Interviewer: The target is a helix-turn-helix protein from Taibaiella chishuiensis: MDITYIREKIKLLRRTKGITQKEMGSRLYMDERSYAKIERGEKKSIDILLLTSIADKLNVDLETLLGKENTAAATQAANTTTTTTGNTDIHSLIEAHQALREEIQQLKDEIKTMISSHQEALRILRHSE

The starting antibody Fv, numbered sequentially along each chain, is: VH: EVQLQQSGAELVKAGASVKLSCPASGLTLAYFYVHWVKQRPEQGLEWIGRIFPRNGNTKFDPKFQGKATITADTSSNTAYLQLSSLTSEDTAVYYCARSRSGTLDYWGQGTTLTVSS VL: DIQMTQSSSSFSVSLGDRVTITCKATEDLFKLLAWYQQKPGSAPRLLISGASTLQTGVPSRFSGSGSGKDYTLSITSLQTEDVATYYCQQSLDVQLTFGGGTKLEIK

Predicted structure:
Amino acid sequence: MDITYIREKIKLLRRTKGITQKEMGSRLYMDERSYAKIERGEKKSIDILLLTSIADKLNVDLETLLGKENTAAATQAANTTTTTTGNTDIHSLIEAHQALREEIQQLKDEIKTMISSHQEALRILRHSE
Amino acid sequence: EVQLQQSGAELVKAGASVKLSCPASGLTLAYFYVHWVKQRPEQGLEWIGRIFPRNGNTKFDPKFQGKATITADTSSNTAYLQLSSLTSEDTAVYYCARSRSGTLDYWGQGTTLTVSS
Amino acid sequence: DIQMTQSSSSFSVSLGDRVTITCKATEDLFKLLAWYQQKPGSAPRLLISGASTLQTGVPSRFSGSGSGKDYTLSITSLQTEDVATYYCQQSLDVQLTFGGGTKLEIK
Repeated sequence: MDITYIREKIKLLRRTKGITQKEMGSRLYMDERSYAKIERGEKKSIDILLLTSIADKLNVDLETLLGKENTAAATQAANTTTTTTGNTDIHSLIEAHQALREEIQQLKDEIKTMISSHQEALRILRHSE
Repeated sequence: EVQLQQSGAELVKAGASVKLSCPASGLTLAYFYVHWVKQRPEQGLEWIGRIFPRNGNTKFDPKFQGKATITADTSSNTAYLQLSSLTSEDTAVYYCARSRSGTLDYWGQGTTLTVSS
Repeated sequence: DIQMTQSSSSFSVSLGDRVTITCKATEDLFKLLAWYQQKPGSAPRLLISGASTLQTGVPSRFSGSGSGKDYTLSITSLQTEDVATYYCQQSLDVQLTFGGGTKLEIK
């Protein structure tokens, strides 16, 4: 998912929640015109720290704002900022990756359990003869 | 095996406090949001709040602010729900559940809390 | 906050029926909606995320659809094990909210 989609989602969420661009700018400590430029796409990239702040002020999780398909866009946004150690932004991406890795490990363990149960059932059947 | 093995049923007097536990096995809670959900007898589901155990950040439904406290101990891989000033309205089953993006994909079995007068 | 309404609290159904359960939100959810199944004495089980994404291990007779404020859960060819209470839940906001539930009962 590209940056254009994320900008449109930000705009739709803001409008749905009844928040004006002026109010959103105020929540983000910027003037209305500066905020409006973010929504209009006058910058090619959005700082991951800014995305995190926008998500917080919209009362959604960053991952919800980005979606799974938007992970590449979020990574690209982080790469185009001056190396902010905005650990929240990078931390959120690391957390999503770690959660997926943990899910994969869980599936592996479930498969091991199923294999062990099948082997035990076969062993029991062999001994009953 | 992944399990959220909630503590057993509790019978507690009105006015007291209780602390319910949600130890996890087979997954590391620090990587997930842990949520608490209340269900009164023959009623629907009510979201209480959540914690991100790695940093302790919590969010609550306004209805439960002042009633509920959510904590986690990453060294014991356990999340907790504390309920204060118990009344008969707190008699319910309390579930812990995990999420990555607000979808509760794994649930504990629930802890039944009964508040006696 | 976002309110979720399931207009029917219960349905009387027959085995083999097609059942449709509806859920309405007070705000556009952008398809950030989940469906759960709960049988008596058990925890809820996630069936569908993202309005239409069927979870692993859930029978293909379950499906979800909808957008905006209006969402549906459909069960084709109802089985005995599908008799349960079904809840929708919005996952757009940090504060999650559930519908009131729709209970399926055998005629």

Designer: Every structure and every gain, loss or tie here is a computed estimate, not a measurement.

Interviewer: What is the expected affinity change for heavy K59L with heavy D105Q?

Designer: A predicted decrease. Heavy Lys59 only grazes target Asp56 beforehand, and heavy Asp105 has no stable partner. The variant cannot be placed reliably, so the cause is unclear.

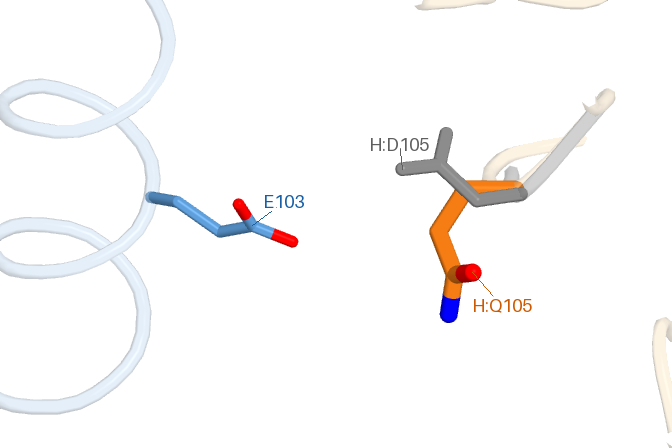
Heavy D105Q is overlaid near target Glu103, with the old side chain gray, the new orange and target residues blue. Dashes in these pictures mark polar contacts in a single prediction; the discussion ignores those that don't recur across predictions.

Interviewer: Does the variant with heavy F32Y, heavy R98L and light L32I keep, gain or lose binding?

Designer: It is expected to lose binding. Originally, heavy Phe32 brushes target Glu102, light Leu32 brushes target Thr64, and heavy Arg98 makes no lasting contact. With the new pose uncertain, these explain little.

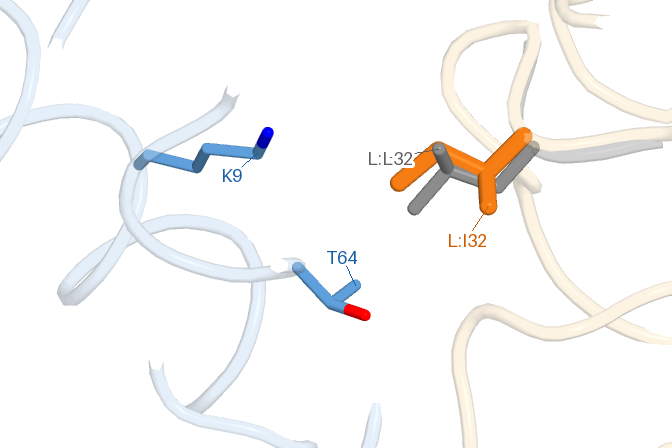
Light L32I is overlaid near target Lys9 and Thr64.

Interviewer: Are heavy L27H, heavy S101V and light S91N a help, a hindrance or neither?

Designer: Neither, by prediction. Heavy Val101 rests against target Glu63, which serine only grazed, while light 91 stays marginal and heavy 27 unengaged. The pose shifts, gaining some contacts but losing light Val94's packing against target Asn59. The start remains the running best.

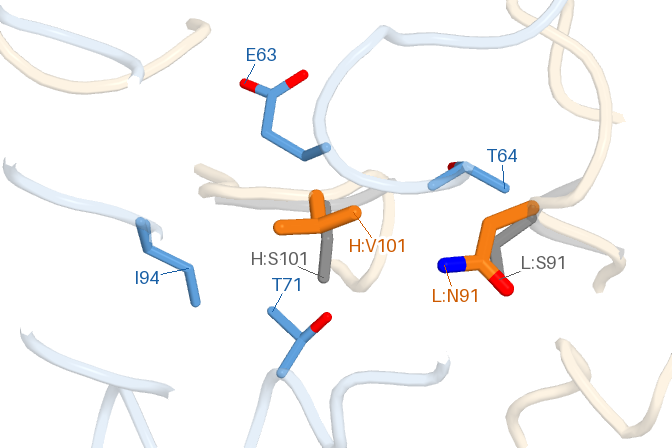
Heavy S101V and light S91N appear with target Glu63, Thr64 and Thr71.

Interviewer: How should affinity change with heavy L27R, R50G and F52Y?

Designer: It is predicted to fall. No dependable pose emerges, but glycine cannot reproduce heavy Arg50's salt bridge to target Asp61. That is a plausible cause, though heavy Phe52's packing against target Glu95 may also suffer.

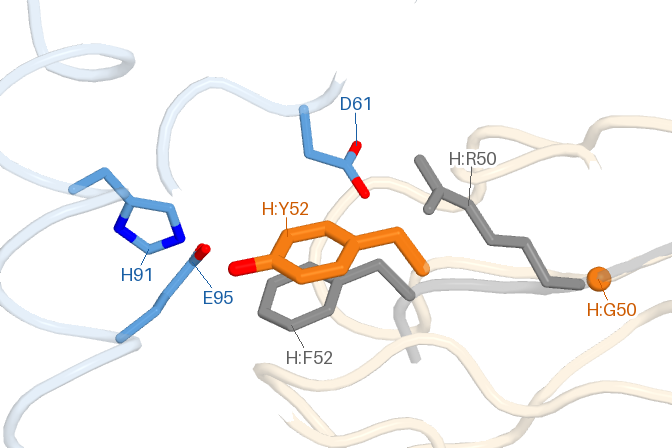
Heavy F52Y and R50G are overlaid near target Asp61, His91 and Glu95.

Interviewer: Is binding kept, gained or lost with heavy Y31N, heavy R100N and light V94F?

Designer: Lost, in the prediction, with the pose unresolved. Heavy Tyr31 originally leans on target Gln98, while light Val94 lies against target Asn59 and Val60, hydrogen-bonding to Asn59 backbone to backbone. Either patch might be disturbed.

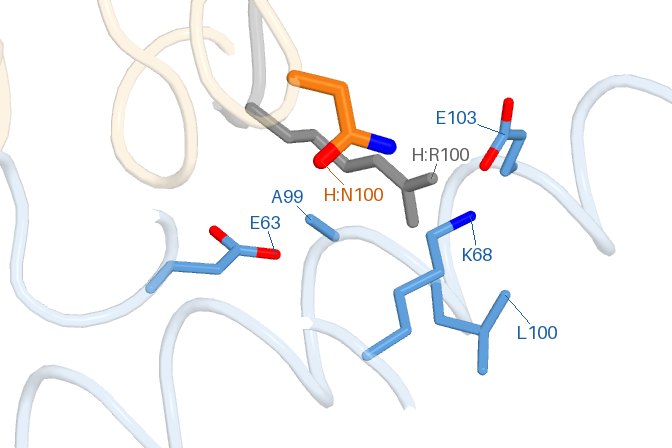
Heavy R100N is overlaid near target Glu63, Ala99 and Glu103.

Interviewer: What is your verdict on heavy S99Q with light F30L?

Designer: A large predicted help, and the new running best. Heavy Gln99, in CDR-H3, hydrogen-bonds to target Asp61, whereas the shorter serine had no steady partner. Light Leu30, in CDR-L1, keeps phenylalanine's hydrophobic contact with target Leu12 and Leu13 and adds Thr16 as the pose shifts. Longer reach and a better fit against the helix may both contribute.

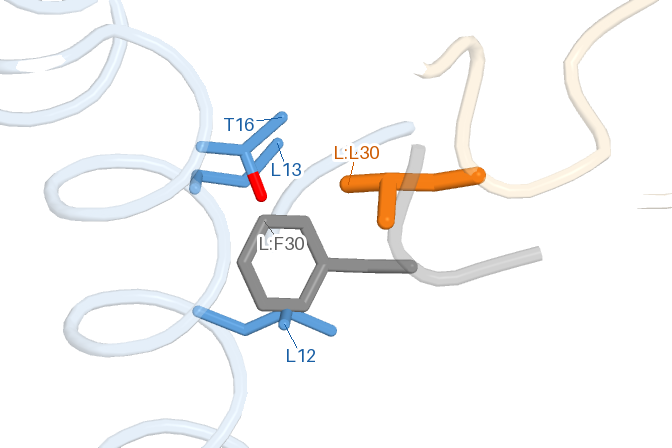
Light F30L appears with target Leu12, Leu13 and Thr16.

Interviewer: What affinity change is expected from adding heavy Y31G, heavy R100N and light V94I?

Designer: A computed increase, so all three carry forward. Heavy 31 stays peripheral, heavy 100 is unengaged, and light Ile94 keeps valine's contacts. The benefit may come from a shifted pose, in which heavy Tyr33 and Phe52 meet target His91 and heavy Arg54 forms a salt bridge with target Asp89.

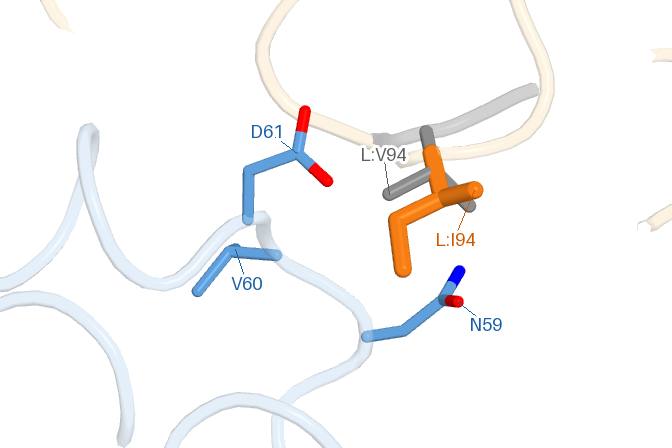
Light V94I appears with target Asn59, Val60 and Asp61.

Interviewer: Do heavy Y33P and S101R keep, gain or lose binding?

Designer: They are predicted to lose binding. Proline gives up tyrosine's packing against target His91, and heavy Arg101, like serine, only skims the target. The binder moves, breaking the salt bridge from heavy Arg54 to target Asp89.

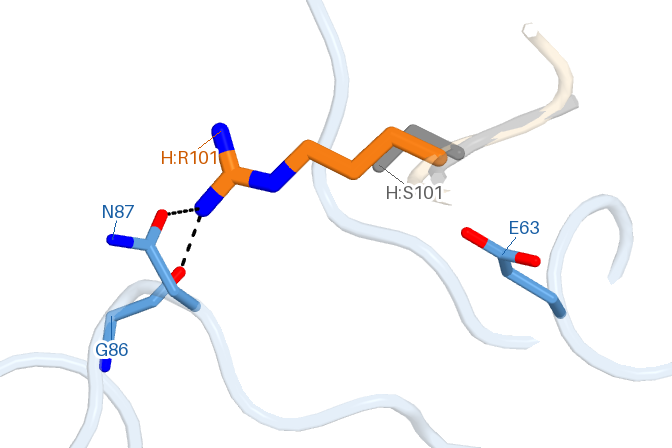
Heavy S101R appears with target Glu63, Gly86 and Asn87.

Interviewer: Do light L30Y and I94L help, hinder or neither?

Designer: They hinder greatly in the prediction, leaving no trustworthy pose. Tyrosine may be too bulky where leucine fits target Leu12, Leu13 and Thr16, and altered branching at light 94 could disturb packing against target Asn59 and Val60.

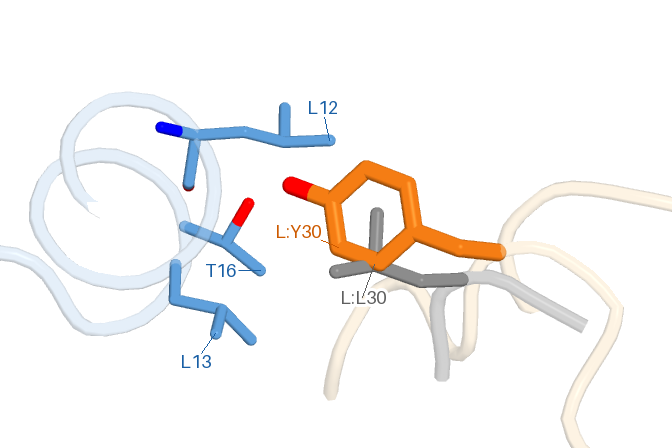
Light L30Y is overlaid near target Leu12, Leu13 and Thr16.

Interviewer: What happens to affinity with heavy Y33H and F52S?

Designer: A large predicted decrease. Both original rings press against target His91, and neither replacement does. The pose shifts and heavy Arg54 loses target Asp89, suggesting that aromatic packing supports this patch.

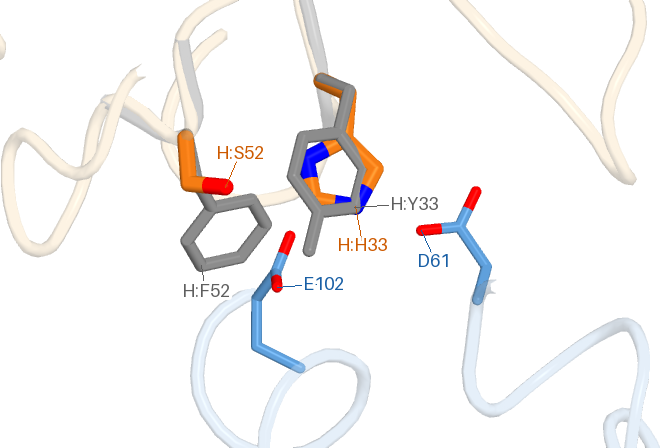
Heavy Y33H and F52S appear with target Asp61 and Glu102.

Interviewer: Would heavy G31Y, heavy F52N and light D93F keep, gain or lose binding?

Designer: A severe loss is expected. The new arrangement is uncertain, but phenylalanine cannot replace light Asp93's salt bridge to target Lys17, and heavy 52 loses the ring that meets target His91. Either could matter.

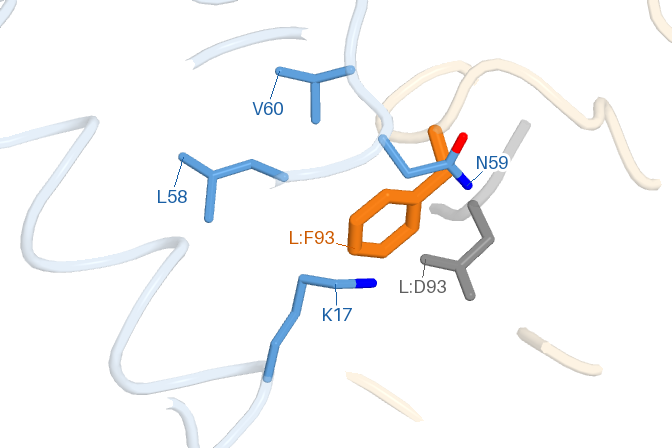
Light D93F appears with target Lys17, Leu58, Asn59 and Val60.

Interviewer: How do you judge heavy R54K with light D93T and I94L?

Designer: A major predicted hindrance, without a reliable pose. Threonine lacks the charge that pairs with target Lys17. Lysine stays positive but may not match arginine's geometry at target Asp89, and leucine may fit differently beside target Asn59.

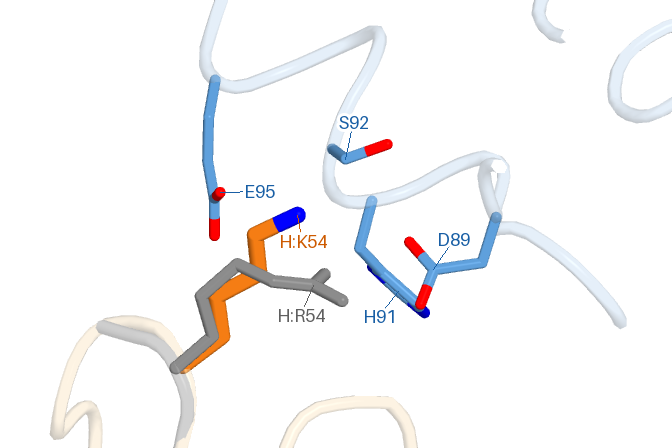
Heavy R54K is overlaid near target Asp89, His91, Ser92 and Glu95.

Interviewer: What is the expected affinity change for light I94V and Q95E?

Designer: None to speak of is predicted, so the running best stands. Valine preserves isoleucine's backbone hydrogen bond and packing at target Asn59, and glutamate hydrogen-bonds to that residue as glutamine does.

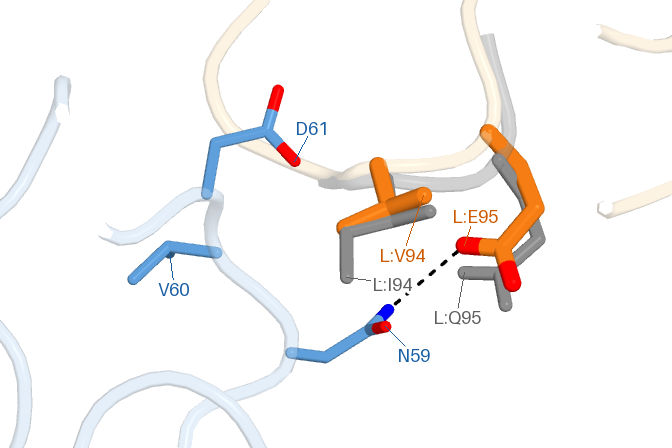
Light I94V and Q95E appear with target Asn59, Val60 and Asp61.

Interviewer: Is binding kept, gained or lost with heavy Y33H, heavy N55Y and light I94F?

Designer: A large loss is predicted. Heavy 33 stops packing against target His91, and heavy 55 trades its hydrogen bond to target Glu95 for packing against Ser92, Leu93 and Ala96. Light Phe94 retains isoleucine's contacts, so the heavy mutations seem likelier causes.

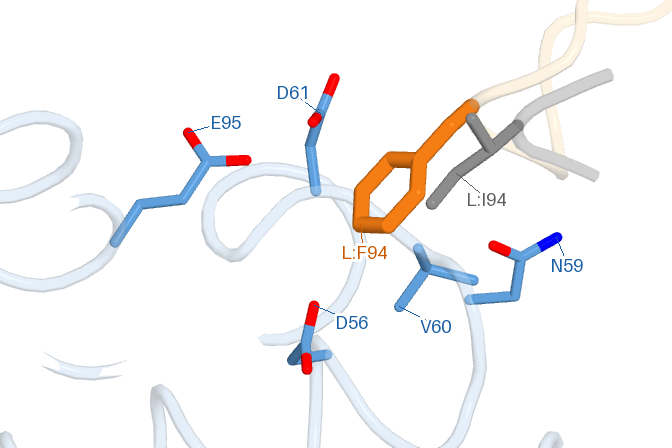
Light I94F appears with target Asn59, Val60 and Asp61.

Interviewer: Are light L32Y, I94V and L96A a help, a hindrance or neither?

Designer: A predicted help, making this the running best. Where leucine only brushed target Thr64, light Tyr32 rests against it and hydrogen-bonds to target Lys9, as suits a ring bearing a hydroxyl. Light Val94 adds packing against target Asp61, while light 96 remains unengaged. No mutation can take sole credit.

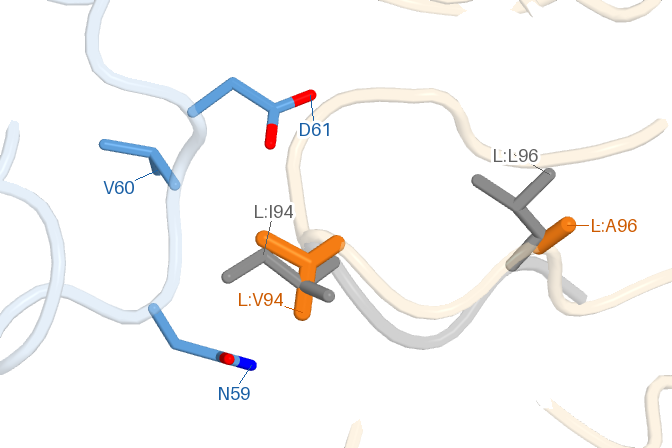
Light I94V and L96A appear with target Asn59, Val60 and Asp61.

Interviewer: How should affinity respond to heavy N55Y with light D28G and L30N?

Designer: With a large computed drop. Heavy 55 again loses its hydrogen bond to target Glu95. Light Gly28 gives up packing against target Thr16, and light Asn30 hydrogen-bonds there instead of packing. Salt bridges from heavy Arg54 to target Asp89 and heavy Lys59 to target Asp56 also vanish, probably outweighing the new contacts.

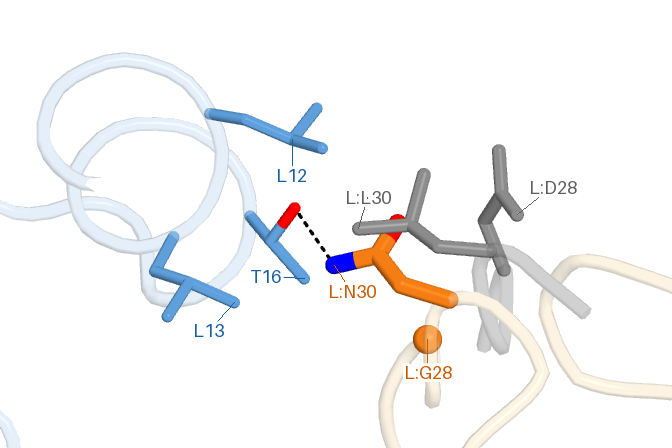
Light L30N and D28G appear with target Leu12, Leu13 and Thr16.

Interviewer: Do heavy Y33H, heavy R50K and light L92W keep, gain or lose binding?

Designer: They are expected to lose a great deal, and the pose is unsettled. Lysine may not reproduce heavy Arg50's salt bridge to target Asp61. Heavy Tyr33 and light Leu92 touch only lightly beforehand, though tryptophan could crowd target Leu13 and Val60.

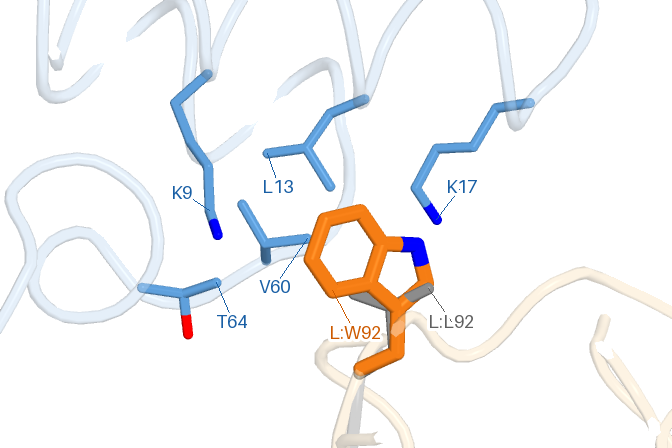
Light L92W is overlaid near target Leu13, Lys17 and Val60.

Interviewer: Which design is best overall?

Designer: The one carrying heavy Y31G, S99Q and R100N with light F30L, L32Y and L96A. It is predicted to bind far better than the start, with a confidently modelled interface: VH: EVQLQQSGAELVKAGASVKLSCPASGLTLAGFYVHWVKQRPEQGLEWIGRIFPRNGNTKFDPKFQGKATITADTSSNTAYLQLSSLTSEDTAVYYCARQNSGTLDYWGQGTTLTVSS VL: DIQMTQSSSSFSVSLGDRVTITCKATEDLLKYLAWYQQKPGSAPRLLISGASTLQTGVPSRFSGSGSGKDYTLSITSLQTEDVATYYCQQSLDVQATFGGGTKLEIK

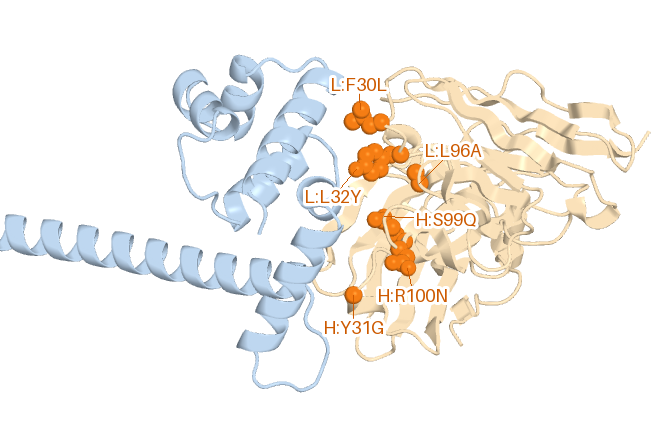
The final complex shows the target pale blue, the binder pale orange and side chains differing from the start as orange spheres.

Interviewer: What does this target want from a binder?

Designer: The predictions favor complementary charges: heavy Arg50, Arg54 and Lys59 facing target Asp61, Asp89 and Asp56 respectively, and light Asp93 facing target Lys17. They also favor hydrogen bonds from heavy Gln99 to target Asp61, heavy Asn55 to target Glu95, and light Gln95 to target Asn59.

For packing, they favor aromatic heavy Phe52 at target His91, aliphatic light Leu30 at target Leu12 and Thr16, light Tyr32 by target Lys9 and Thr64, and valine or isoleucine at light 94 along the target's Asn59 loop.

They disfavor variants that replace the salt-bridging residues, even with lysine for arginine, replace heavy Tyr33 or Phe52, or put tyrosine at heavy 55 or light 30. Because the mutations come in groups, each preference remains an inference.